User: The target is a YbjN domain-containing protein from Polyangiaceae: MDVETVRGWLERLDYEVKDEGPKTLRVFPRRPGAEALPPYFIQCSEHWLMLSLLPVLSSRIQPSPELPRRLLLLNRDMRIAKFAQGSGGEVVLCAELPTESLDFPEFADATERLVKYFHHYHDYLASP

The starting design is a 64-residue minibinder: MKPPSEMTDKEIIAIAETTDDPEIALQALKEALRRLDDSDDPETKDDAQRAIYIFGQREMEAAQ

Modelled complex:
Amino acid sequence: MDVETVRGWLERLDYEVKDEGPKTLRVFPRRPGAEALPPYFIQCSEHWLMLSLLPVLSSRIQPSPELPRRLLLLNRDMRIAKFAQGSGGEVVLCAELPTESLDFPEFADATERLVKYFHHYHDYLASP
Amino acid sequence: MKPPSEMTDKEIIAIAETTDDPEIALQALKEALRRLDDSDDPETKDDAQRAIYIFGQREMEAAQ
């Protein structure tokens, strides 16, 4: 997928976009009053876009022993997006989109889902 | 090797880019996660975010 195409789509959705690497974009809400997001990255490859919010939880939060179970329950109920944990326990919320027939409405829907699921589920995941 | 708490932000990024030692990677990742939350310096937070992302990408690529 062409990085310039993805940049243009993000700008249509009113995000600020910066290069983070050759095929990686860093994504920011443009408006100061927009709801805060965790770090948001998009990696572009030939066959996949990977949209990632990482880390979902502050490292200051003591994770509940129930956190893995809660992640599994939410993964059952979400579409397009999934939670995962890295080796350091950090939580990612991500979507992998195949590029062959990807269009703006599909991309916009995936971005909207990541943002909405993050805001809906953050406090549940952060709870003791 | 010195502990990650004694490394500069750029040294942490270099570890993220190059290390093959999973224990070193994990310790450096945890330090980057700590700096992201604890620092008031925007440059430090930016470097921490970059390191965290690189660690995750390399981990995913290794699993492929």

How does it sit on the target?

Reply: All structures and outcomes here are computational predictions, judged at the interface rather than measured. Binder helix 3 lies across the target's strands, with Ile52 against target Leu54, Tyr53 against target Thr24 and Phe41, and Met60 against target Met50. Binder Asp46 and Arg50 form salt bridges with target Arg26 and Glu20. On helix 2, binder Leu33, Leu36, Asp37 and Asp38 meet the target loop running from Pro55 to Arg60.

User: The first step changes binder Leu26 to Arg and Leu33 to Phe. Leu26 grazes target Ser87 and Gly88, while Leu33 rests against target Pro55 and Glu90. What happens to binding?

Reply: Predicted binding decreases, so the starting design remains the baseline. The variant cannot be placed reliably on the target, which leaves no contacts to explain the loss.

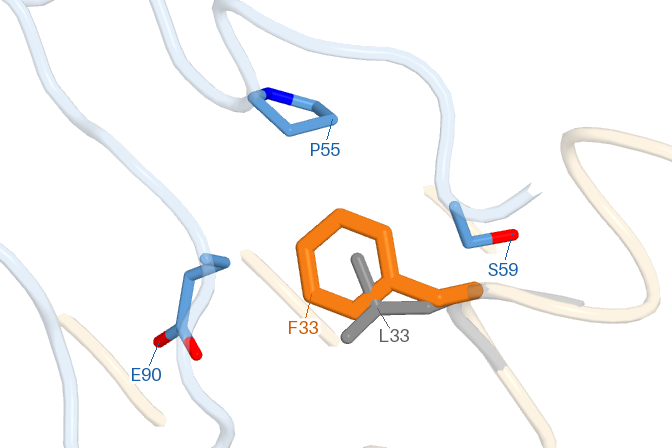
Leu33 to Phe, overlaid on the earlier pose near target Pro55, Ser59 and Glu90, with the old side chain gray, the new one orange and target residues blue. Dashes in these pictures mark polar contacts in a single prediction; the description keeps to bonds found in a majority of the models.

User: Would Leu33 to Phe with Gly56 to Trp disrupt binding? Gly56, on binder helix 3, has no steady target contact.

Reply: No, the pair enhances predicted binding and becomes the baseline. Phe33 stays against target Pro55 and Glu90, while Trp56 reaches target Leu54, Gly86 and Val92. The indole probably covers a nonpolar patch that glycine leaves bare, though this step does not separate the two substitutions.

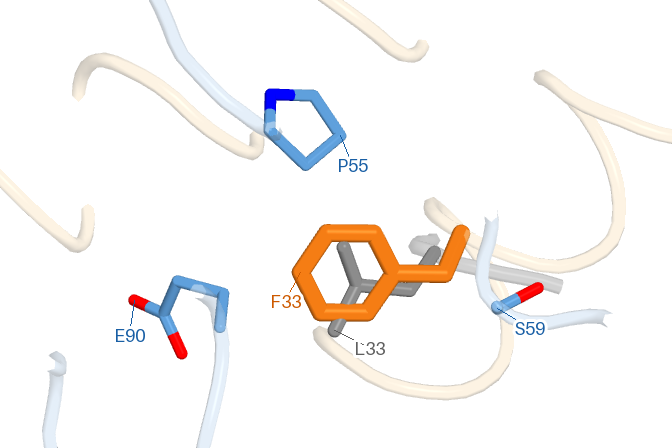
Leu33 to Phe beside target Pro55, Ser59 and Glu90.

User: Does changing those same residues, Phe33 to Leu and Trp56 to Glu, leave binding intact?

Reply: Yes, predicted binding is essentially untouched, and the baseline keeps Phe33 and Trp56. Leu33 regains a backbone hydrogen bond to target Ser59. Glu56 lies against target Leu54 and the like-charged Glu90, and the contacts do not explain why that is tolerated.

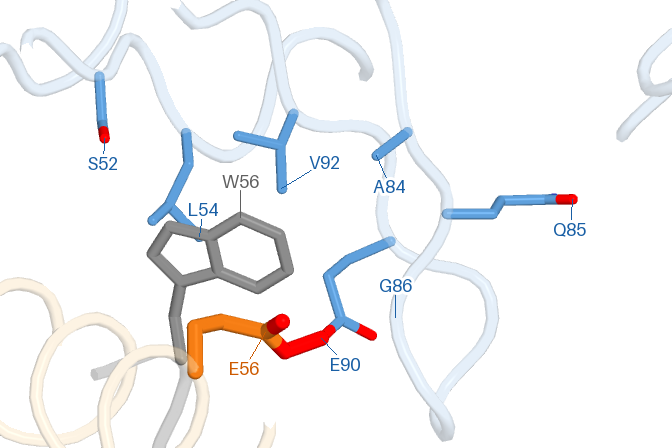
Trp56 to Glu among target Leu54, Glu90 and Val92.

User: Binder Asp37 hydrogen-bonds to target Ser58 and Ser59, and binder Arg50 pairs with target Glu20. Is Asp37 to Lys with Arg50 to Glu an improvement or a regression?

Reply: A large predicted regression, with no dependable binding arrangement, so neither is kept. Both charge reversals plausibly bring repulsion: Lys37 would sit near target Arg60, and Glu50 near target Glu20.

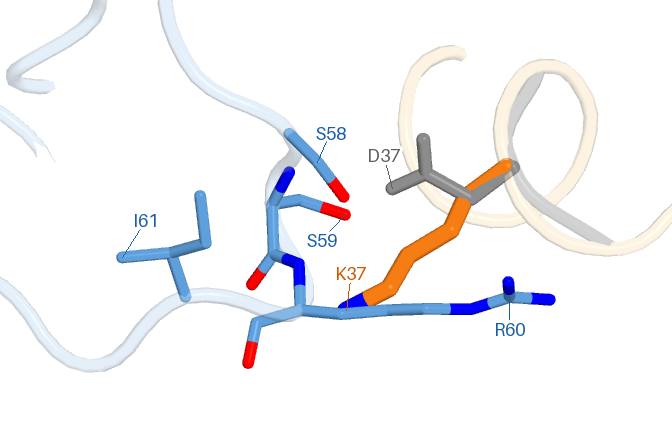
Asp37 to Lys, overlaid on the earlier pose near target Ser58, Ser59 and Arg60.

User: Binder Gln57 touches target Gln43, and binder Met60 touches target Met50. Does binding rise after Gln57 to Phe and Met60 to Arg?

Reply: Yes, predicted binding rises, and both join the baseline. Phe57 spreads over target Phe41, Gln43, Met50 and Ser52. Binder Arg60 forms a salt bridge with target Glu96, although the target's positive Lys82 is close. Broader coverage of the strands, the new charge pair, or both could account for the gain.

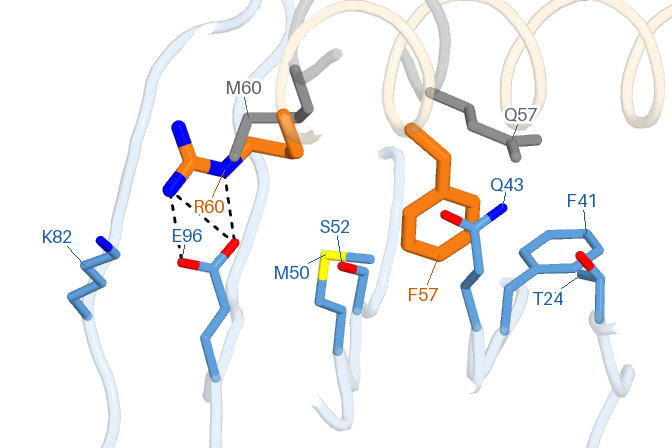
Gln57 to Phe and Met60 to Arg, with target Phe41, Gln43, Met50, Lys82 and Glu96.

User: Next come Leu26 to Lys and Trp56 to Phe. Leu26 skims target Ser87 and Gly88, and Trp56 now hydrogen-bonds to target Ser52 besides covering its patch. What happens to binding?

Reply: Predicted binding decreases sharply, and the baseline stands. Lys26 finds no steady partner. Phe56 touches target Met50, Leu54 and Val92, but not Ser52 or Gly86. Its smaller ring lacks the indole's hydrogen-bond donor, which may contribute.

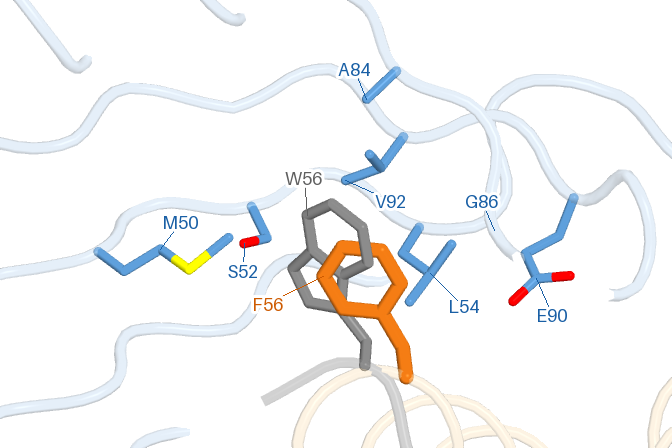
Trp56 to Phe among target Met50, Ser52, Leu54 and Val92.

User: Would Ala14 to Glu with Trp56 to Leu disrupt binding? Ala14, on binder helix 1, makes no lasting target contact.

Reply: Yes, binding is predicted to be badly disrupted, so both are dropped. No reliable pose emerges. Leucine may be too short to span the indole's patch, but an effect of Glu14 cannot be excluded.

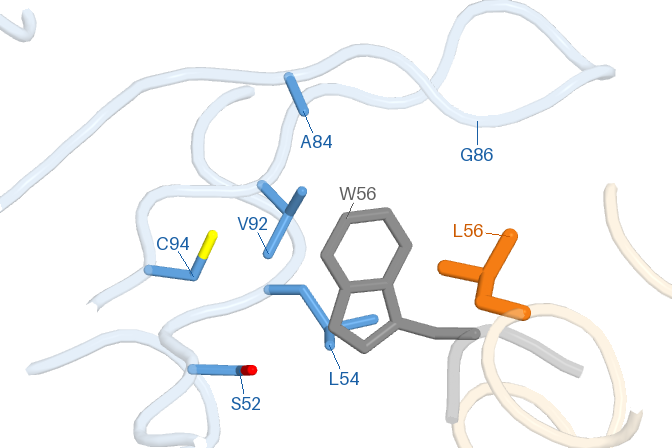
Trp56 to Leu with target Ser52, Leu54, Val92 and Cys94.

User: Does Leu26 to Arg with Phe55 to Tyr leave binding intact? Leu26 lies at the edge of target Ser87 and Gly88, and Phe55, on binder helix 3, has no steady partner.

Reply: Yes, and it greatly improves predicted binding, giving a new baseline. Tyr55 meets target Ser87, while binder Arg26 only brushes that loop. Binder Phe33 also gains contact with target Ser58 and Ser59. More polar side chains may suit this serine-bearing edge, although such modest contact changes hardly explain the size of the gain.

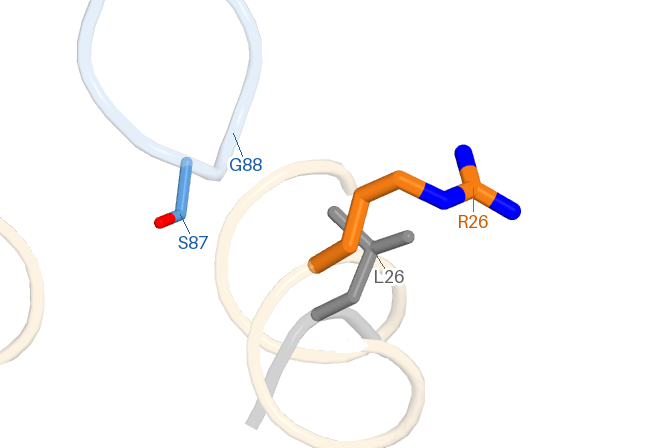
Leu26 to Arg near target Ser87 and Gly88.

User: Binder Ile52 sits against target Leu54 and Glu90, and binder Arg60 pairs with target Glu96. Is Ile52 to Trp with Arg60 to Lys an improvement or a regression?

Reply: A large predicted regression, so the baseline holds. Lys60 keeps the salt bridge and Trp52 adds target Pro55, but binder Gln49 and Tyr53 both lose target Leu54. The bulky ring may be crowding its neighbours, in which case extra contact comes at their expense.

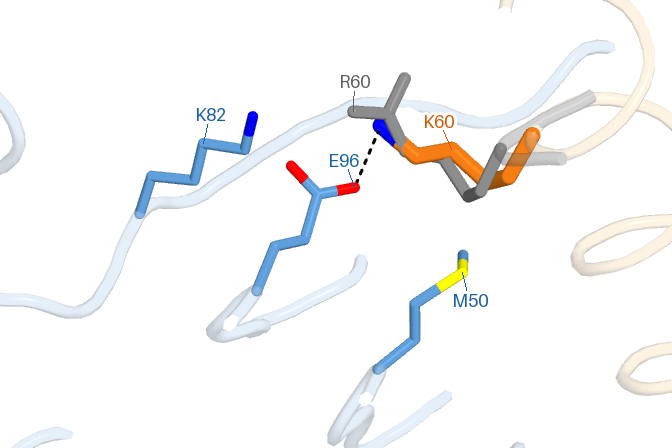
Binder Arg60 to Lys with target Met50, Lys82 and Glu96.

User: Binder Leu29 lightly touches target Ser87 and Gly88. Binder Tyr53 hydrogen-bonds to target Glu20 and lies over target Thr24, Phe41 and Leu54. Does binding rise after Leu29 to His and Tyr53 to Trp?

Reply: No, predicted binding falls steeply, and neither is kept. His29 reaches target Glu90, which binder Phe33 loses. Trp53 retains target Thr24 and Phe41 but gives up Glu20 and Leu54, suggesting that tyrosine's hydroxyl and narrower ring fit better.

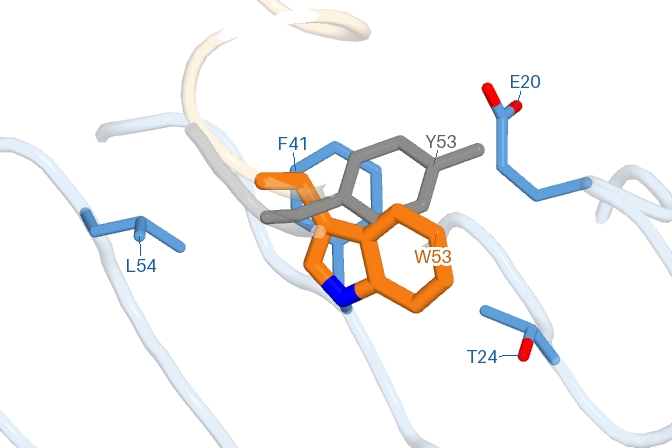
Tyr53 to Trp with target Glu20, Thr24, Phe41 and Leu54.

User: Binder Phe33 contacts target Pro55, Ser58, Ser59, Gly89 and Glu90. Binder Gln49 touches target Pro39 and Phe41 and bonds to the target's Leu54 backbone. What happens with Phe33 to Thr and Gln49 to Glu?

Reply: Predicted binding stays about level, and the baseline is unchanged. Thr33 touches only target Ser59, while Glu49 gains a salt bridge with target Arg26. That charge pair may offset the lost packing.

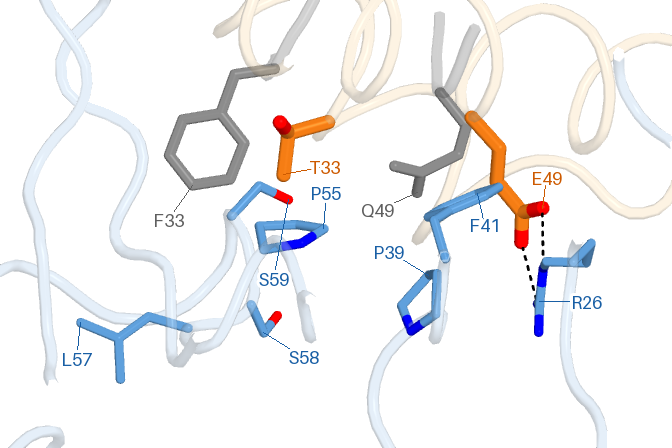
Phe33 to Thr and Gln49 to Glu, with target Arg26, Pro39, Phe41, Pro55 and Ser59.

User: Would Tyr55 to Phe with Trp56 to Arg disrupt binding? Tyr55 touches target Ser87, while Trp56 bonds to target Ser52 and covers target Leu54, Ala84, Gly86, Val92 and Cys94.

Reply: Yes, modelled binding is severely disrupted, and the baseline stays. Phe55 loses target Ser87. Arg56 keeps the hydrogen bond but covers only target Leu54 and Val92, so that bond alone seems insufficient to preserve the fit.

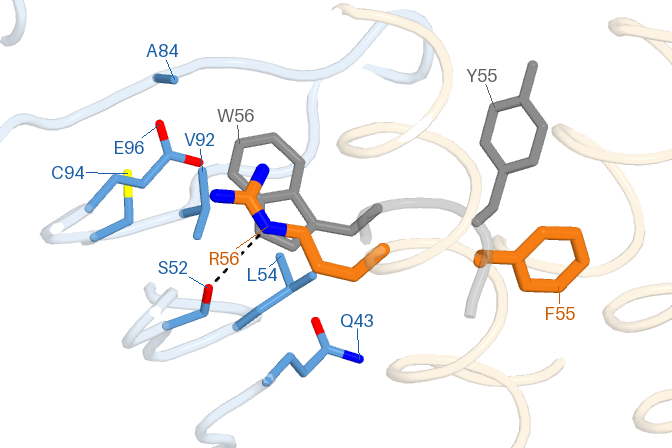
Trp56 to Arg and Tyr55 to Phe, with target Ser52, Leu54, Ala84, Val92 and Cys94.

User: Does Phe33 to Leu, at the target's Pro55 loop, with Trp56 to Leu, over its Val92 patch, leave binding intact?

Reply: No, it greatly impairs predicted binding and is not carried forward. The binder has no trustworthy placement, so contacts offer no explanation. Both variants carrying Leu56 fare this way, which casts suspicion on it without isolating it.

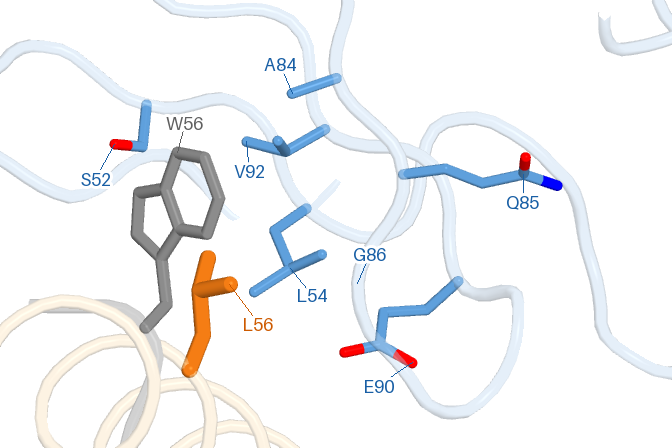
Trp56 to Leu among target Ser52, Leu54, Ala84 and Val92.

User: Binder Gln49 bonds to the target's Leu54 backbone, and binder Glu59 to target Ser87. Is Gln49 to Lys with Glu59 to Ile an improvement or a regression?

Reply: Neither; it is predicted to perform on par, and the baseline remains. Lys49 keeps target Pro39 but sits near the like-charged target Arg26, and Ile59 scarcely reaches target Ser87. Both hydrogen bonds appear dispensable, perhaps because water readily replaces them.

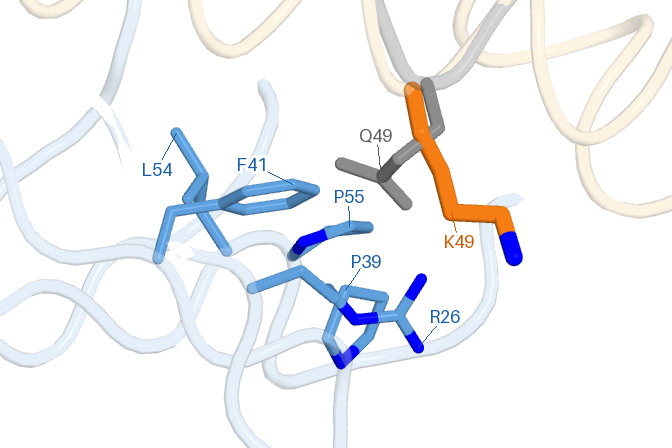
Gln49 to Lys with target Arg26, Pro39, Phe41 and Leu54.

User: Does binding rise after Leu29 to Lys and Arg50 to Phe? Leu29 grazes the target's Ser87 loop, and Arg50 forms a salt bridge with target Glu20.

Reply: No, computed binding falls far, so both are discarded. Lys29 bonds to target Ser87 and pairs with target Glu90, but Phe50 merely leans on target Glu20, and the binder shifts. The new charge pair apparently cannot make up for the lost one and the altered seating.

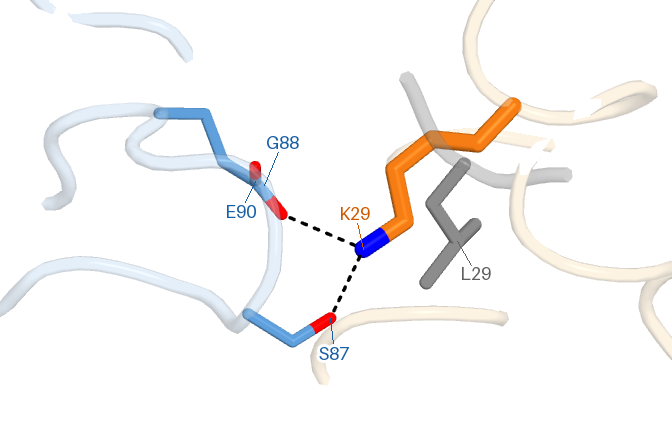
Leu29 to Lys with target Ser87, Gly88 and Glu90.

User: Binder Lys30 just reaches target Gly88, and binder Phe57 covers target Phe41, Ile42, Gln43, Met50 and Ser52. What happens with Lys30 to Arg and Phe57 to Gln?

Reply: Predicted binding decreases greatly, leaving the baseline as it is. Arg30 has no stable contact, and Gln57 engages only target Gln43, hydrogen-bonding to it. That polar link is probably a poor trade for broad ring packing.

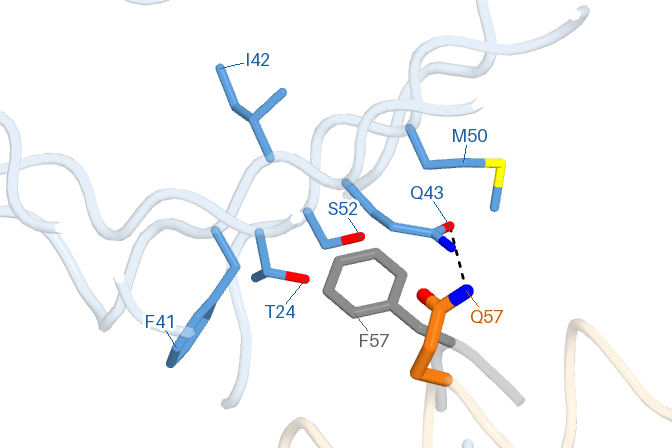
Phe57 to Gln with target Phe41, Ile42, Gln43, Met50 and Ser52.

User: Would Phe57 to Trp on that same patch, with Tyr55 to Phe beside target Ser87, disrupt binding?

Reply: Yes, predicted binding is heavily disrupted, and neither is adopted. Despite its size, Trp57 touches only target Gln43 and Met50, suggesting a shape mismatch. Phe55 again loses target Ser87, so either substitution could be responsible.

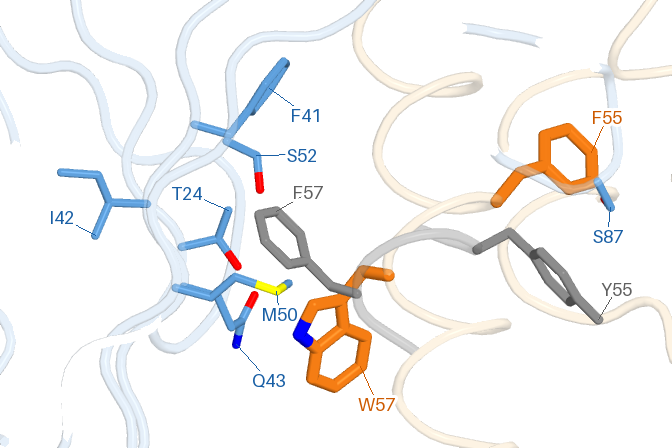
Phe57 to Trp and Tyr55 to Phe, with target Phe41, Gln43, Met50 and Ser87.

User: Does Phe33 to Thr with Trp56 to Val leave binding intact? The existing rings cover the target's Pro55 loop and Val92 patch, respectively.

Reply: No, it strongly impairs predicted binding, and the baseline is retained. Thr33 touches only target Ser59, Val56 meets target Leu54 and Glu90, and the binder moves on the surface. Since Thr33 is tolerated alongside binder Glu49, losing the indole is the likelier cause.

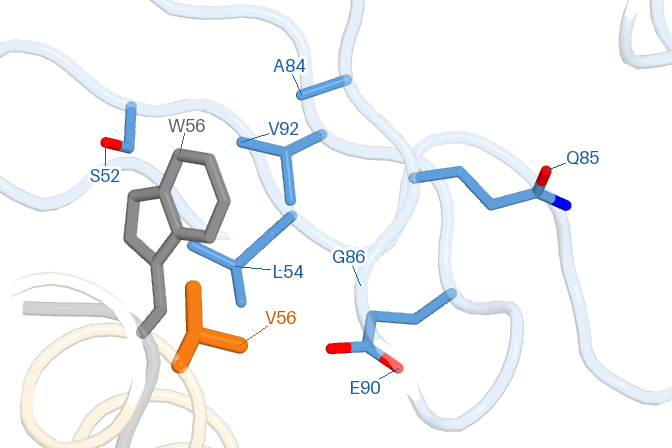
Trp56 to Val among target Ser52, Leu54, Glu90 and Val92.

User: Which design is best overall?

Reply: The one carrying Leu26 to Arg, Leu33 to Phe, Phe55 to Tyr, Gly56 to Trp, Gln57 to Phe and Met60 to Arg. Its interface is confidently modelled, and it is predicted to bind far better than the start: MKPPSEMTDKEIIAIAETTDDPEIARQALKEAFRRLDDSDDPETKDDAQRAIYIYWFREREAAQ

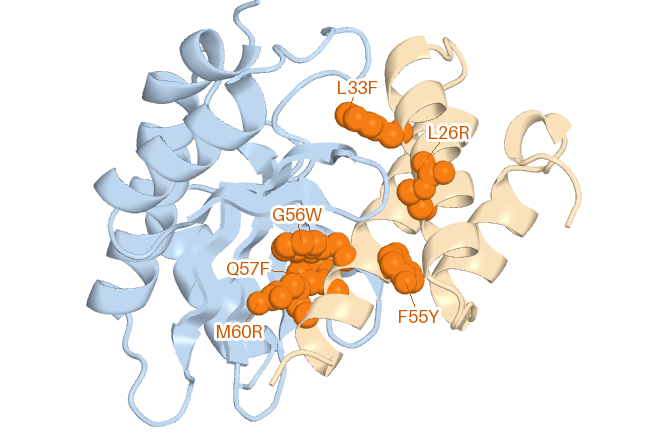
The final complex, with the target pale blue, the binder pale orange and side chains that differ from the start as orange spheres.

User: What does this target want from a binder?

Reply: The predictions favor well-fitted aromatics on binder helix 3: Tyr53 reaching target Glu20 and Phe41, Trp56 covering target Leu54 and Val92 while bonding to Ser52, and Phe57 spanning target Phe41 and Met50. Beside them, they favor a compact Ile52 and Tyr55 facing target Ser87.

Around that core, they favor complementary polar groups: binder Arg50 and Arg60 opposite target Glu20 and Glu96, and binder Asp37 and Asp38 at the target's Ser58 to Arg60 loop. Binder positions 33, 49 and 59 look more forgiving.

They disfavor reversing the charges at binder 37 and 50 together, and variants with tryptophan at 52, 53 or 57. Variants replacing Trp56 with Phe, Leu, Arg or Val all fare far worse, although one with Glu holds level against an earlier baseline. Because the substitutions come in pairs, these preferences depend on context: binder Arg26 and Phe33 together lower predicted binding in the starting design, yet both belong to the best one.